Mutations in a minibinder against an archaeal RNA 2',3'-cyclic phosphodiesterase

Target sequence: MRLFVAVDLPENAKGYCQDLQMHISHGKFSLAKGFHITLKFLGEVDEDKSCKIVDRLKKITAQKFEATTGRIGFFPNESHARVVWIASGPESRYEALHLDVENCLRGMFPKDDFVPHITLARVKFIDDKEMFRSSLEKAELRSIAFPVDRIFLKQSNLTPDGPEYRDLAEFALQ

Starting binder, 75 residues: MKLTKEQREELLKLFKELRKIAKENASSPEYLAAAMKIFELADEFGNPDDEEIDLGMEEIYEMLEENIGHFIRRR

In silico complex, binder last:
């Protein structure tokens, strides 16, 4: 099972992400069907290890906080975009949450770097880079507030049309 | 668009090489360079609809997103 730990977006933030997706055009894209912030990717995990992960994450003591949506980003860069995403802040609160997740899972997985982001689309190809950029520039960027009050252990199943996700467990923050 | 047999075999070979790199270090500059080469070659072949190639591309996207913080922070 390919597992990861994430924060889900509530309906108001999902609606905003879907509105932004309408400006991703002039190419072929795999649009994200669900929206989340990945806190830590765990990779391939068997069922015994997944049970240990659940037991460890029950010990989460991170405090809940209010998040906001931010700027549009591109990976690896705008000229060669393969992922279109939006930022979410405050970065310091997300970093603290990420570190708490890593502490719960200490000794089970390597530490990694973390940047909070919400994937909107994966780029298959872009037909017209200038039109792709100008369409996105027309999008009205908003700072949508939403609560970060729980985390999920999720399974990712890759398909030719994109990943499918399944929630395995949920953990409330304090 | 359809891949020729030769084009398909070339892409699948590159995915195998990429997976070898990922086993050692998926956050490496070598992984990113190899992944971008696969994207470039798929563009050269006309971005065909092929389920096995599309699945391999989704694997690349997942690995890039897993390590996006690492690639960004290294700068």
């Amino acid at each position: 099972m390919r597992l990861f730990v994430a924060v889900d977006l509530p309906e108001n933030a999902k609606g905003y992400c879907q509105d932004l997706q309408m400006h991703i055009s002039h190419g072929k894209f795999s649009l994200a069907k669900g929206f989340h912030i990945t806190l830590k990717f765990l990779g391939e995990v068997d069922e015994d290890k997944s049970c240990k992960i659940v037991d460890r994450l029950k010990k989460i003591t991170a405090q809940k906080f209010e998040a906001t949506t931010g700027r549009i980003g591109f990976f690896p860069n705008e000229s060669h975009a393969r992922v279109v995403w939006i930022a979410s802040g405050p970065e310091s609160r997300y970093e603290a949450l990420h570190l708490d997740v890593e502490n719960c899972l200490r000794g089970m997985f390597p530490k990694d770097d973390f940047v909070p982001h919400i994937t909107l689309a994966r780029v298959k190809f872009i037909d017209d880079k200038e039109m792709f950029r100008s369409s996105l520039e027309k999008a009205e960027l908003r700072s949508i507030a939403f609560p970060v009050d729980r985390i999920f252990l999720k399974q990712s199943n890759l398909t030719p049309d994109g990943p499918e996700y399944r929630d395995l467990a949920e953990f409330a923050l304090q | 668009m359809k891949l020729t047999k030769e084009q398909r075999e070339e892409l699948l070979k590159l995915f195998k090489e990429l997976r070898k790199i990922a086993k050692e270090n998926a956050s490496s500059p070598e992984y990113l360079a190899a992944a971008m080469k696969i994207f470039e070659l798929a563009d050269e072949f006309g971005n065909p609809d092929d389920e096995e190639i599309d699945l391999g591309m989704e694997e690349i996207y997942e690995m890039l997103e897993e390590n996006i913080g690492h690639f960004i922070r290294r700068r």

All structures and binding outcomes described here are computed predictions, not measurements.

Mutant 1. The complex formed with the binder bearing p.Phe39Lys+p.Asp54Asn is predicted to be looser than with the incumbent, here the starting binder. In helix 2, Lys39 still lies against target Arg82 and adds a hydrogen bond to the target Lys124 backbone, but binder Asp43 loses its salt bridge to Arg82. In helix 3, Asn54 keeps the contact with target Pro160. Both mutations make the binder more positive, which may suit this basic surface poorly.

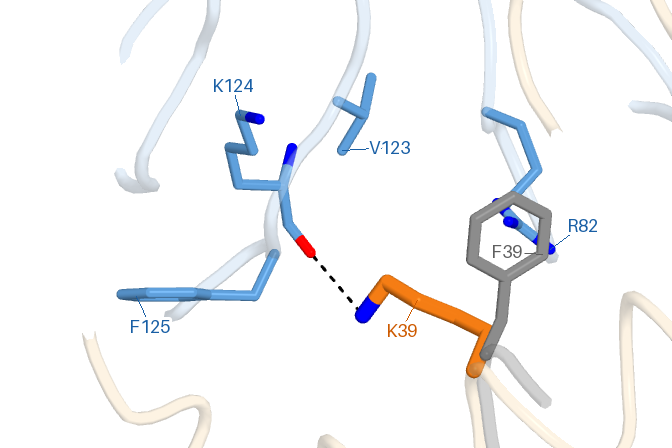
The p.Phe39Lys site with target Arg82, Val123, Lys124 and Phe125, showing the old side chain in gray, the new in orange and target residues in blue. Here and below, any dashes link polar atoms that lie close in one sampled model; the text follows the consensus of the predictions, so the two can differ.

Mutant 2. Versus the incumbent, p.Leu64Tyr+p.Glu66Met is predicted to be the weaker binder. In helix 3, Tyr64 touches target Val83 as well as Phe75, while Met66 keeps target Phe41 but forfeits the salt bridge to Arg2. Binder Leu32 and Phe71 leave Phe75 as Ile72 arrives, and binder Met36 leaves target Pro76, suggesting that the bulky tyrosine disturbs this hydrophobic cluster.

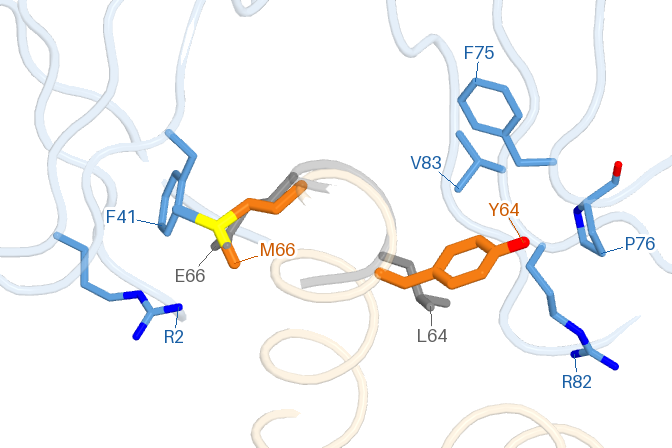
The p.Leu64Tyr+p.Glu66Met sites with target Arg2, Phe41, Phe75 and Val83.

Mutant 3. Introduced into the incumbent, p.Leu32Met produces no net change in predicted binding. This helix 2 position rests on target Phe75 with either side chain, and binder Ile72 joins it there. One aliphatic residue apparently serves as well as the other, and Leu32 stays.

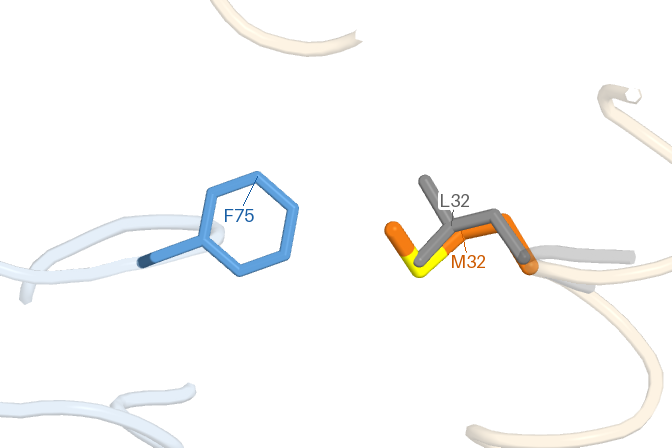
The p.Leu32Met site with target Phe75.

Mutant 4. Here p.Gly69Glu lowers predicted binding. Gly69, in helix 3, only grazes the target loop from Asp113 to Val115, whereas Glu69 presses against the like-charged Asp113. Binder His70 loses its hydrogen bond to Asp113, and binder Arg73 trades its hold on Val115 and the Phe114 backbone for a salt bridge to Asp113. Glycine probably leaves room for this loop to approach.

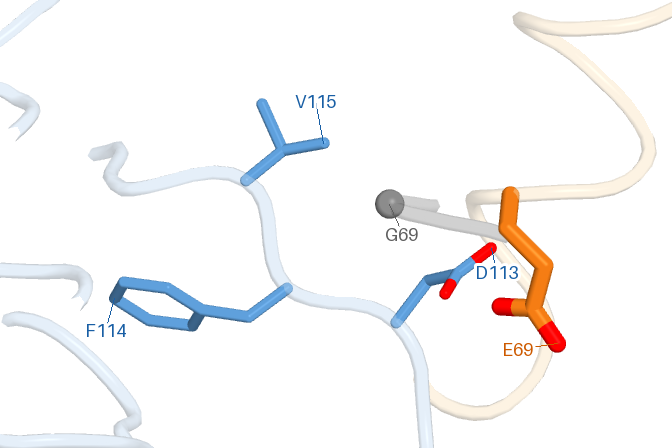
The p.Gly69Glu site with target Asp113, Phe114 and Val115.

Mutant 5. In the models, p.Glu58Lys+p.Glu59Ala+p.Leu64Met+p.Glu66His seems to bind about as strongly as the incumbent. Position 58 exchanges salt bridges with target Arg122 and Lys124 for hydrogen bonds to the backbone of Thr159 and Pro160, and Ala59 scarcely reaches target Leu158. Met64 adds target Val83, and His66 gives up target Arg2 but gains Phe4 and a hydrogen bond to Thr38. Gains and losses in helix 3 may cancel, and none of these mutations is kept.

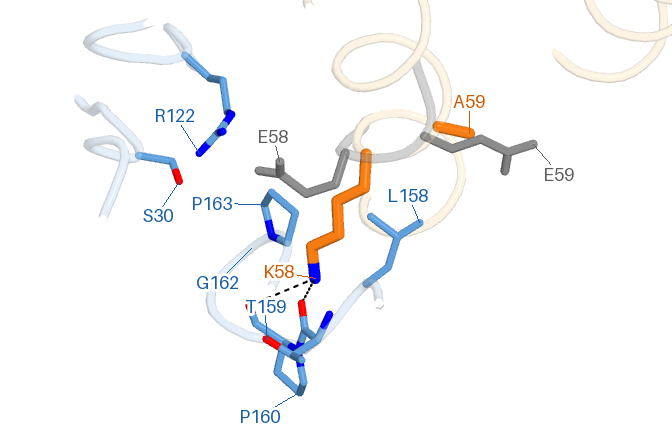
The p.Glu58Lys+p.Glu59Ala sites with target Arg122, Leu158, Thr159 and Pro160.

Mutant 6. The predicted affinity of p.Ile68Leu stays level with the incumbent's. Leu68, in helix 3, retains target Phe75 and His117 and also reaches Trp85, while binder Glu65 loses its hydrogen bond to target Thr119. This aromatic patch seems to accept either isomer, and Ile68 stays.

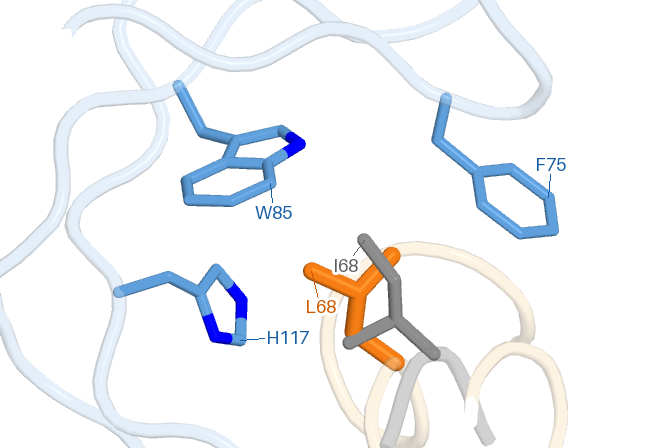
The p.Ile68Leu site with target Phe75, Trp85 and His117.

Mutant 7. The complex with p.Phe39Val+p.Tyr61Phe is expected to be looser than with the incumbent. Val39 still meets target Arg82, though with a smaller side chain. Phe61, in helix 3, stays against target Arg82 and Arg122 but lacks the hydroxyl that bonded to the Val123 backbone. This pair alone cannot show which change is responsible.

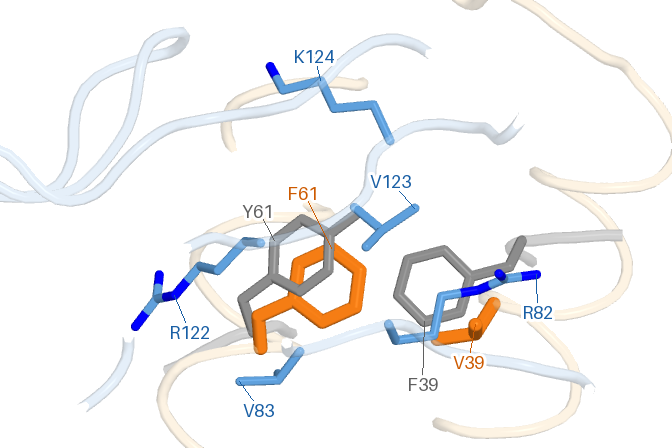
The p.Phe39Val+p.Tyr61Phe sites with target Arg82, Arg122 and Val123.

Mutant 8. Versus the incumbent, p.Phe39Glu is predicted to be the weaker binder. Glu39 forms a salt bridge with target Arg82 and a hydrogen bond with His80, but the binder shifts: its Leu32 and Leu64 leave target Phe75, and its Met36 leaves Pro76. The new polar contacts apparently do not repay the lost packing. With mutants 1 and 7, this suggests that an aromatic ring against Arg82 helps seat helix 2.

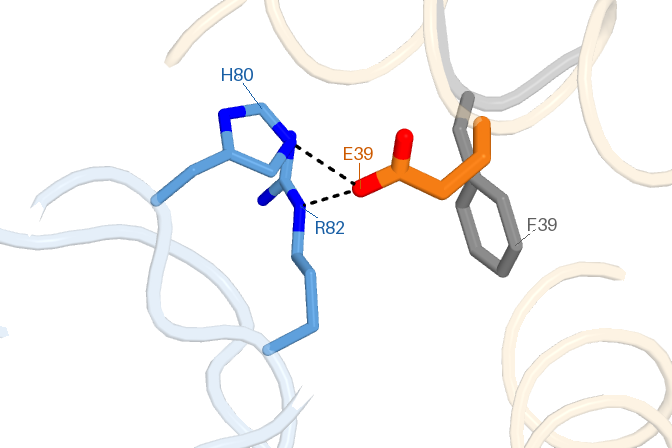
The p.Phe39Glu site with target His80 and Arg82, with the old binder laid onto the new pose.

Mutant 9. Introduced into the incumbent, p.Glu65Arg+p.Glu66Lys produces a loss in predicted binding. Glu65, in helix 3, had a salt bridge to target Arg122, a hydrogen bond to Thr119 and contact with Val83; Arg65 only bonds to Thr38. Lys66 keeps target Phe41 but loses Arg2. Reversing both charges near target arginines is the likely cost, although neither reversal is tested alone.

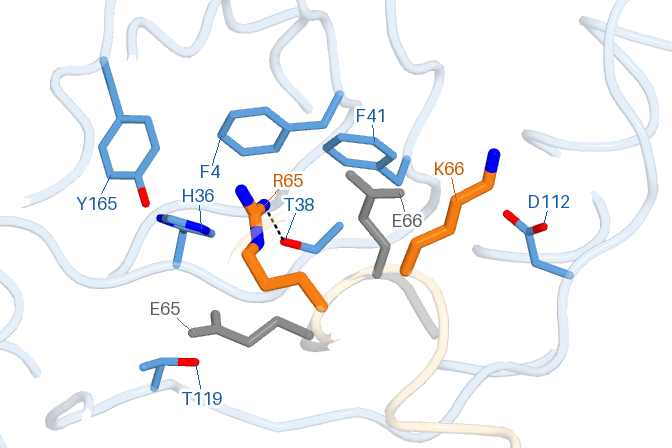
The p.Glu65Arg+p.Glu66Lys sites with target Thr38, Phe41 and Thr119.

Mutant 10. Here p.Glu58Met raises predicted binding. Met58 stays against target Gly162 and gives up the salt bridges to Arg122 and Lys124, while binder Asp49 and Asp54 take over the pairing with Lys124. As mutant 5 also suggests, an acid seems dispensable here, and a flexible, uncharged side chain may sit better beside the target loop. This mutant becomes the incumbent.

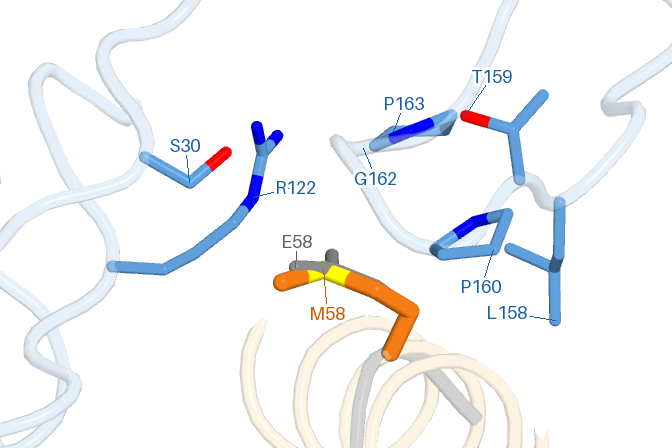
The p.Glu58Met site with target Arg122, Leu158 and Gly162.

Mutant 11. In the models, p.Met36Val+p.Asp43Glu+p.Glu59Pro+p.Glu66Arg seems to bind less strongly than the incumbent. The binder adopts a different pose, in which Val36 no longer reaches target Pro76, Glu43 merely brushes target Arg82 without a salt bridge, and positions 59 and 66 leave target Leu158 and Phe41, respectively. Proline may distort helix 3, but the effects cannot be separated.

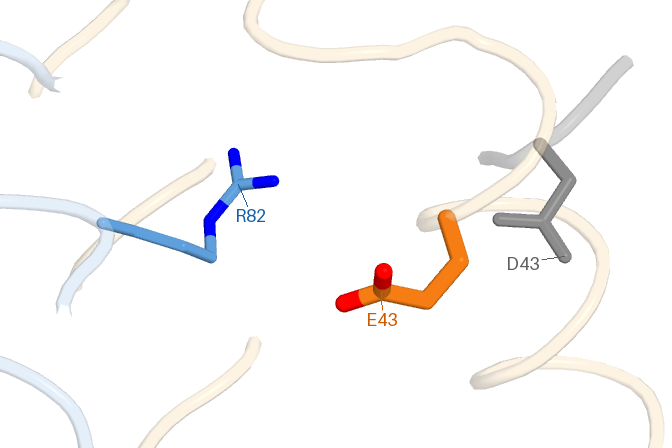
The p.Asp43Glu site with target Arg82, with the old binder laid onto the new pose.

Mutant 12. The predicted affinity of p.Glu51Leu+p.Met58Arg+p.Tyr61Phe+p.Arg73Ala sinks far below the incumbent's. Arg58 bonds to the backbone of target Thr159 and Pro160, but binder residues 51 and 54 leave Pro160, and binder Leu55 leaves Leu158 and Thr159. Phe61 packs against target Val123 instead of bonding to it, and Ala73 touches target Asp113 but loses Phe114 and Val115. Loosening both ends of helix 3 could explain the size of the drop.

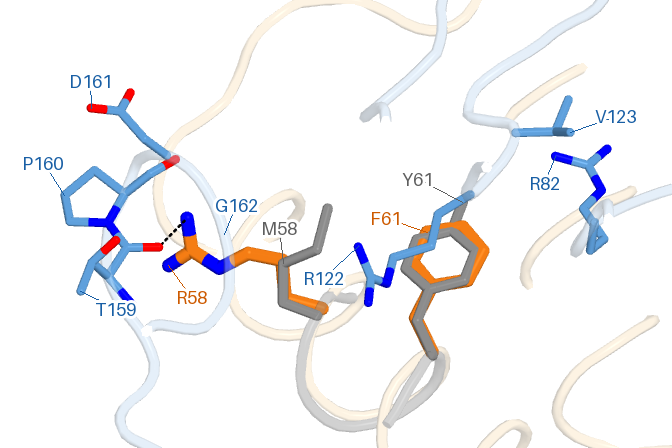
The p.Met58Arg+p.Tyr61Phe sites with target Arg82, Arg122, Val123, Thr159 and Pro160.

Mutant 13. The complex with p.Tyr61Phe+p.Arg74Asn is predicted to be tighter than with the incumbent. Phe61 loses the backbone hydrogen bond but lies against target Arg82, Arg122, Val123 and Lys124. Near the binder's C terminus, Asn74 bonds to target Asp113, where Arg74 had no stable partner. Binder Asp43 also reaches target Phe125, and binder Asp54 replaces Asp49 at target Lys28. Neither mutation can be credited alone, but the Tyr61 hydroxyl appears dispensable, so the losses in mutants 7 and 12 may stem from their other changes. Both mutations enter the incumbent.

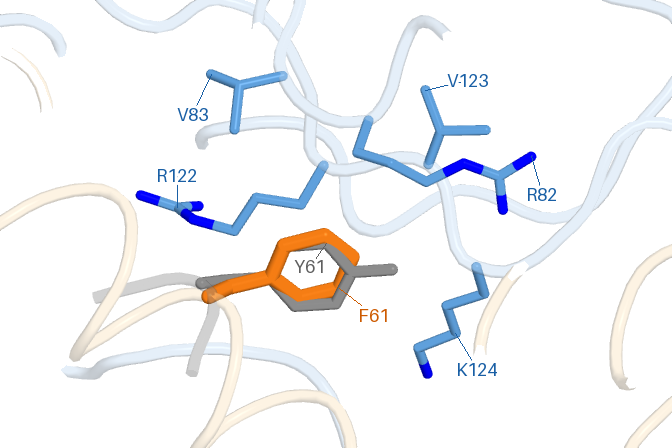
The p.Tyr61Phe site with target Arg82, Arg122, Val123 and Lys124.

Mutant 14. Versus the incumbent, p.Phe45Tyr is predicted to be an equally good binder. Neither ring at this helix 2 position makes lasting contact with the target, so the added hydroxyl presumably has little to act on. Phe45 stays.

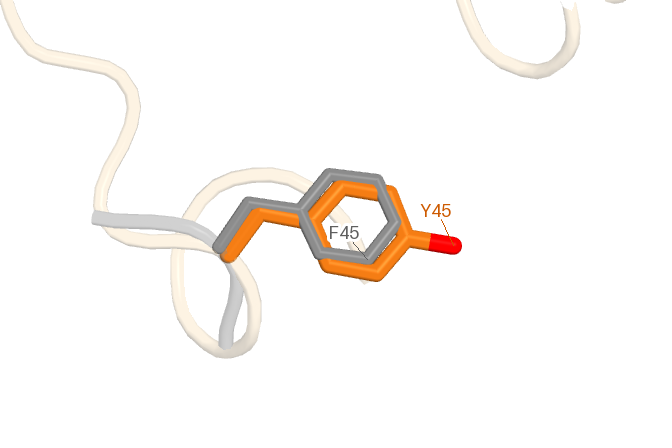
The p.Phe45Tyr site, with no target residue close enough to be drawn.

Mutant 15. Introduced into the incumbent, p.Leu18Ile+p.Pro29Glu+p.Asn47Leu+p.Gly56Ala produces a gain in predicted binding. Only position 47, in the loop before helix 3, consistently touches the target, and leucine may suit target Phe125 better than asparagine does. Glu29 and Ala56 might steady helices 2 and 3. Binder Ile68 gains contact with target His117, while contacts with target Lys28 and Lys124 are lost, so the contacts do not clearly explain the gain. All four mutations enter the incumbent.

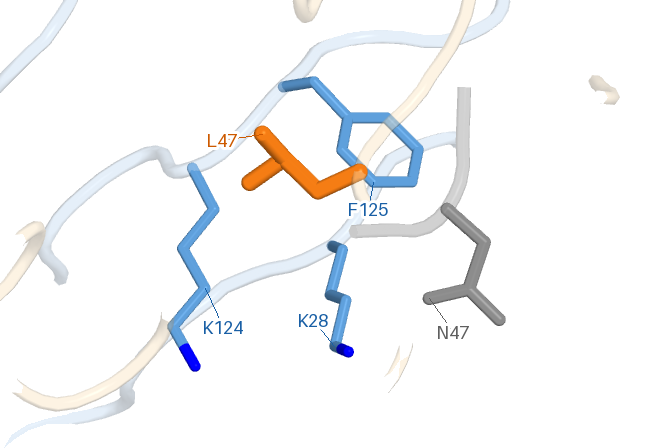
The p.Asn47Leu site with target Lys28, Lys124 and Phe125.

Mutant 16. Here p.Glu51Arg+p.Met58Pro+p.Phe61Met+p.Leu64Glu sharply lowers predicted binding. No reliable binding arrangement emerges, so new contacts cannot be described. In the incumbent, Glu51 meets target Pro160, Met58 meets Ser30, Leu158 and Gly162, Phe61 meets Arg82 and Arg122 through Lys124, and Leu64 meets Phe75. A proline within helix 3 and a charge in the hydrophobic cluster are plausible causes, and the incumbent stands.

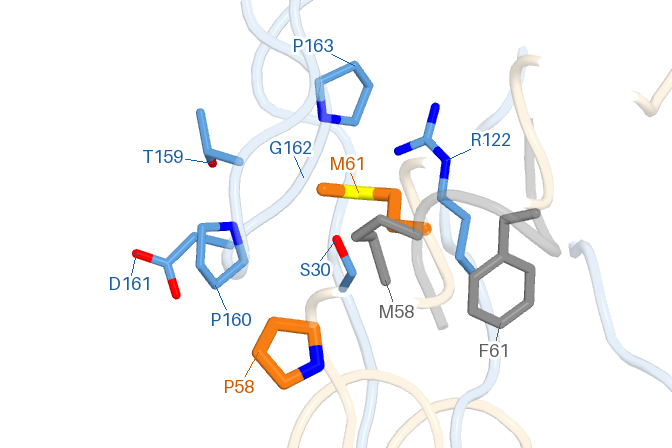
The p.Met58Pro+p.Phe61Met sites with target Ser30, Arg122 and Gly162, with the mutant laid onto the earlier design's pose.

The best design is mutant 15, which carries p.Leu18Ile+p.Pro29Glu+p.Asn47Leu+p.Gly56Ala+p.Glu58Met+p.Tyr61Phe+p.Arg74Asn. It is predicted to bind far better than the starting binder, with a confidently modelled interface.

Final sequence: MKLTKEQREELLKLFKEIRKIAKENASSEEYLAAAMKIFELADEFGLPDDEEIDLAMMEIFEMLEENIGHFIRNR

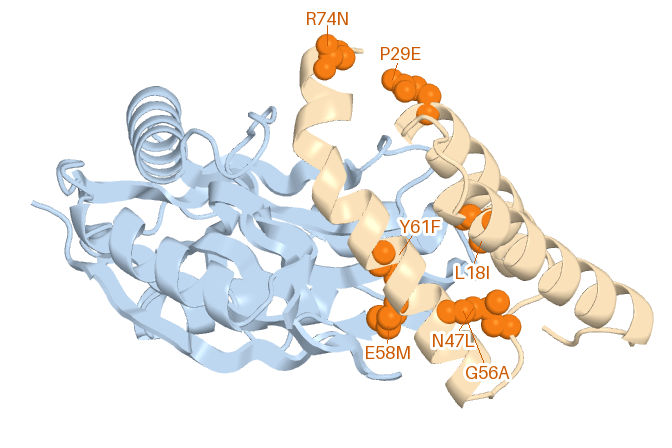
The whole final complex, with the target in pale blue, the binder in pale orange and side chains that differ from the start as orange spheres.

For this target, the predictions favor a hydrophobic cluster around its Phe75, supplied by binder Leu32, Leu64, Ile68 and Phe71, with Met36 on neighboring target Pro76. Similar aliphatic residues are tolerated at 32, 64 and 68. They also favor aromatic rings at binder 39 and 61 against target Arg82, and methionine at 58 beside target Leu158 and Gly162. Acids at binder 43, 54, 62 and 65 pair with target Arg82, Lys124, Arg2 and Arg122, respectively, and Glu66 also engages Arg2. Binder Gly69 and Arg73 suit the target loop from Asp113 to Val115. Leu47 against target Phe125 and Asn74 against target Asp113 are favored only as parts of combined changes.

The predictions disfavor replacing binder Phe39, even to gain a salt bridge, putting glutamate at 69, and reversing the charges at 65 and 66 together. On weaker evidence from combined mutants, they also argue against proline within helix 3 and against a bulky or charged residue at 64.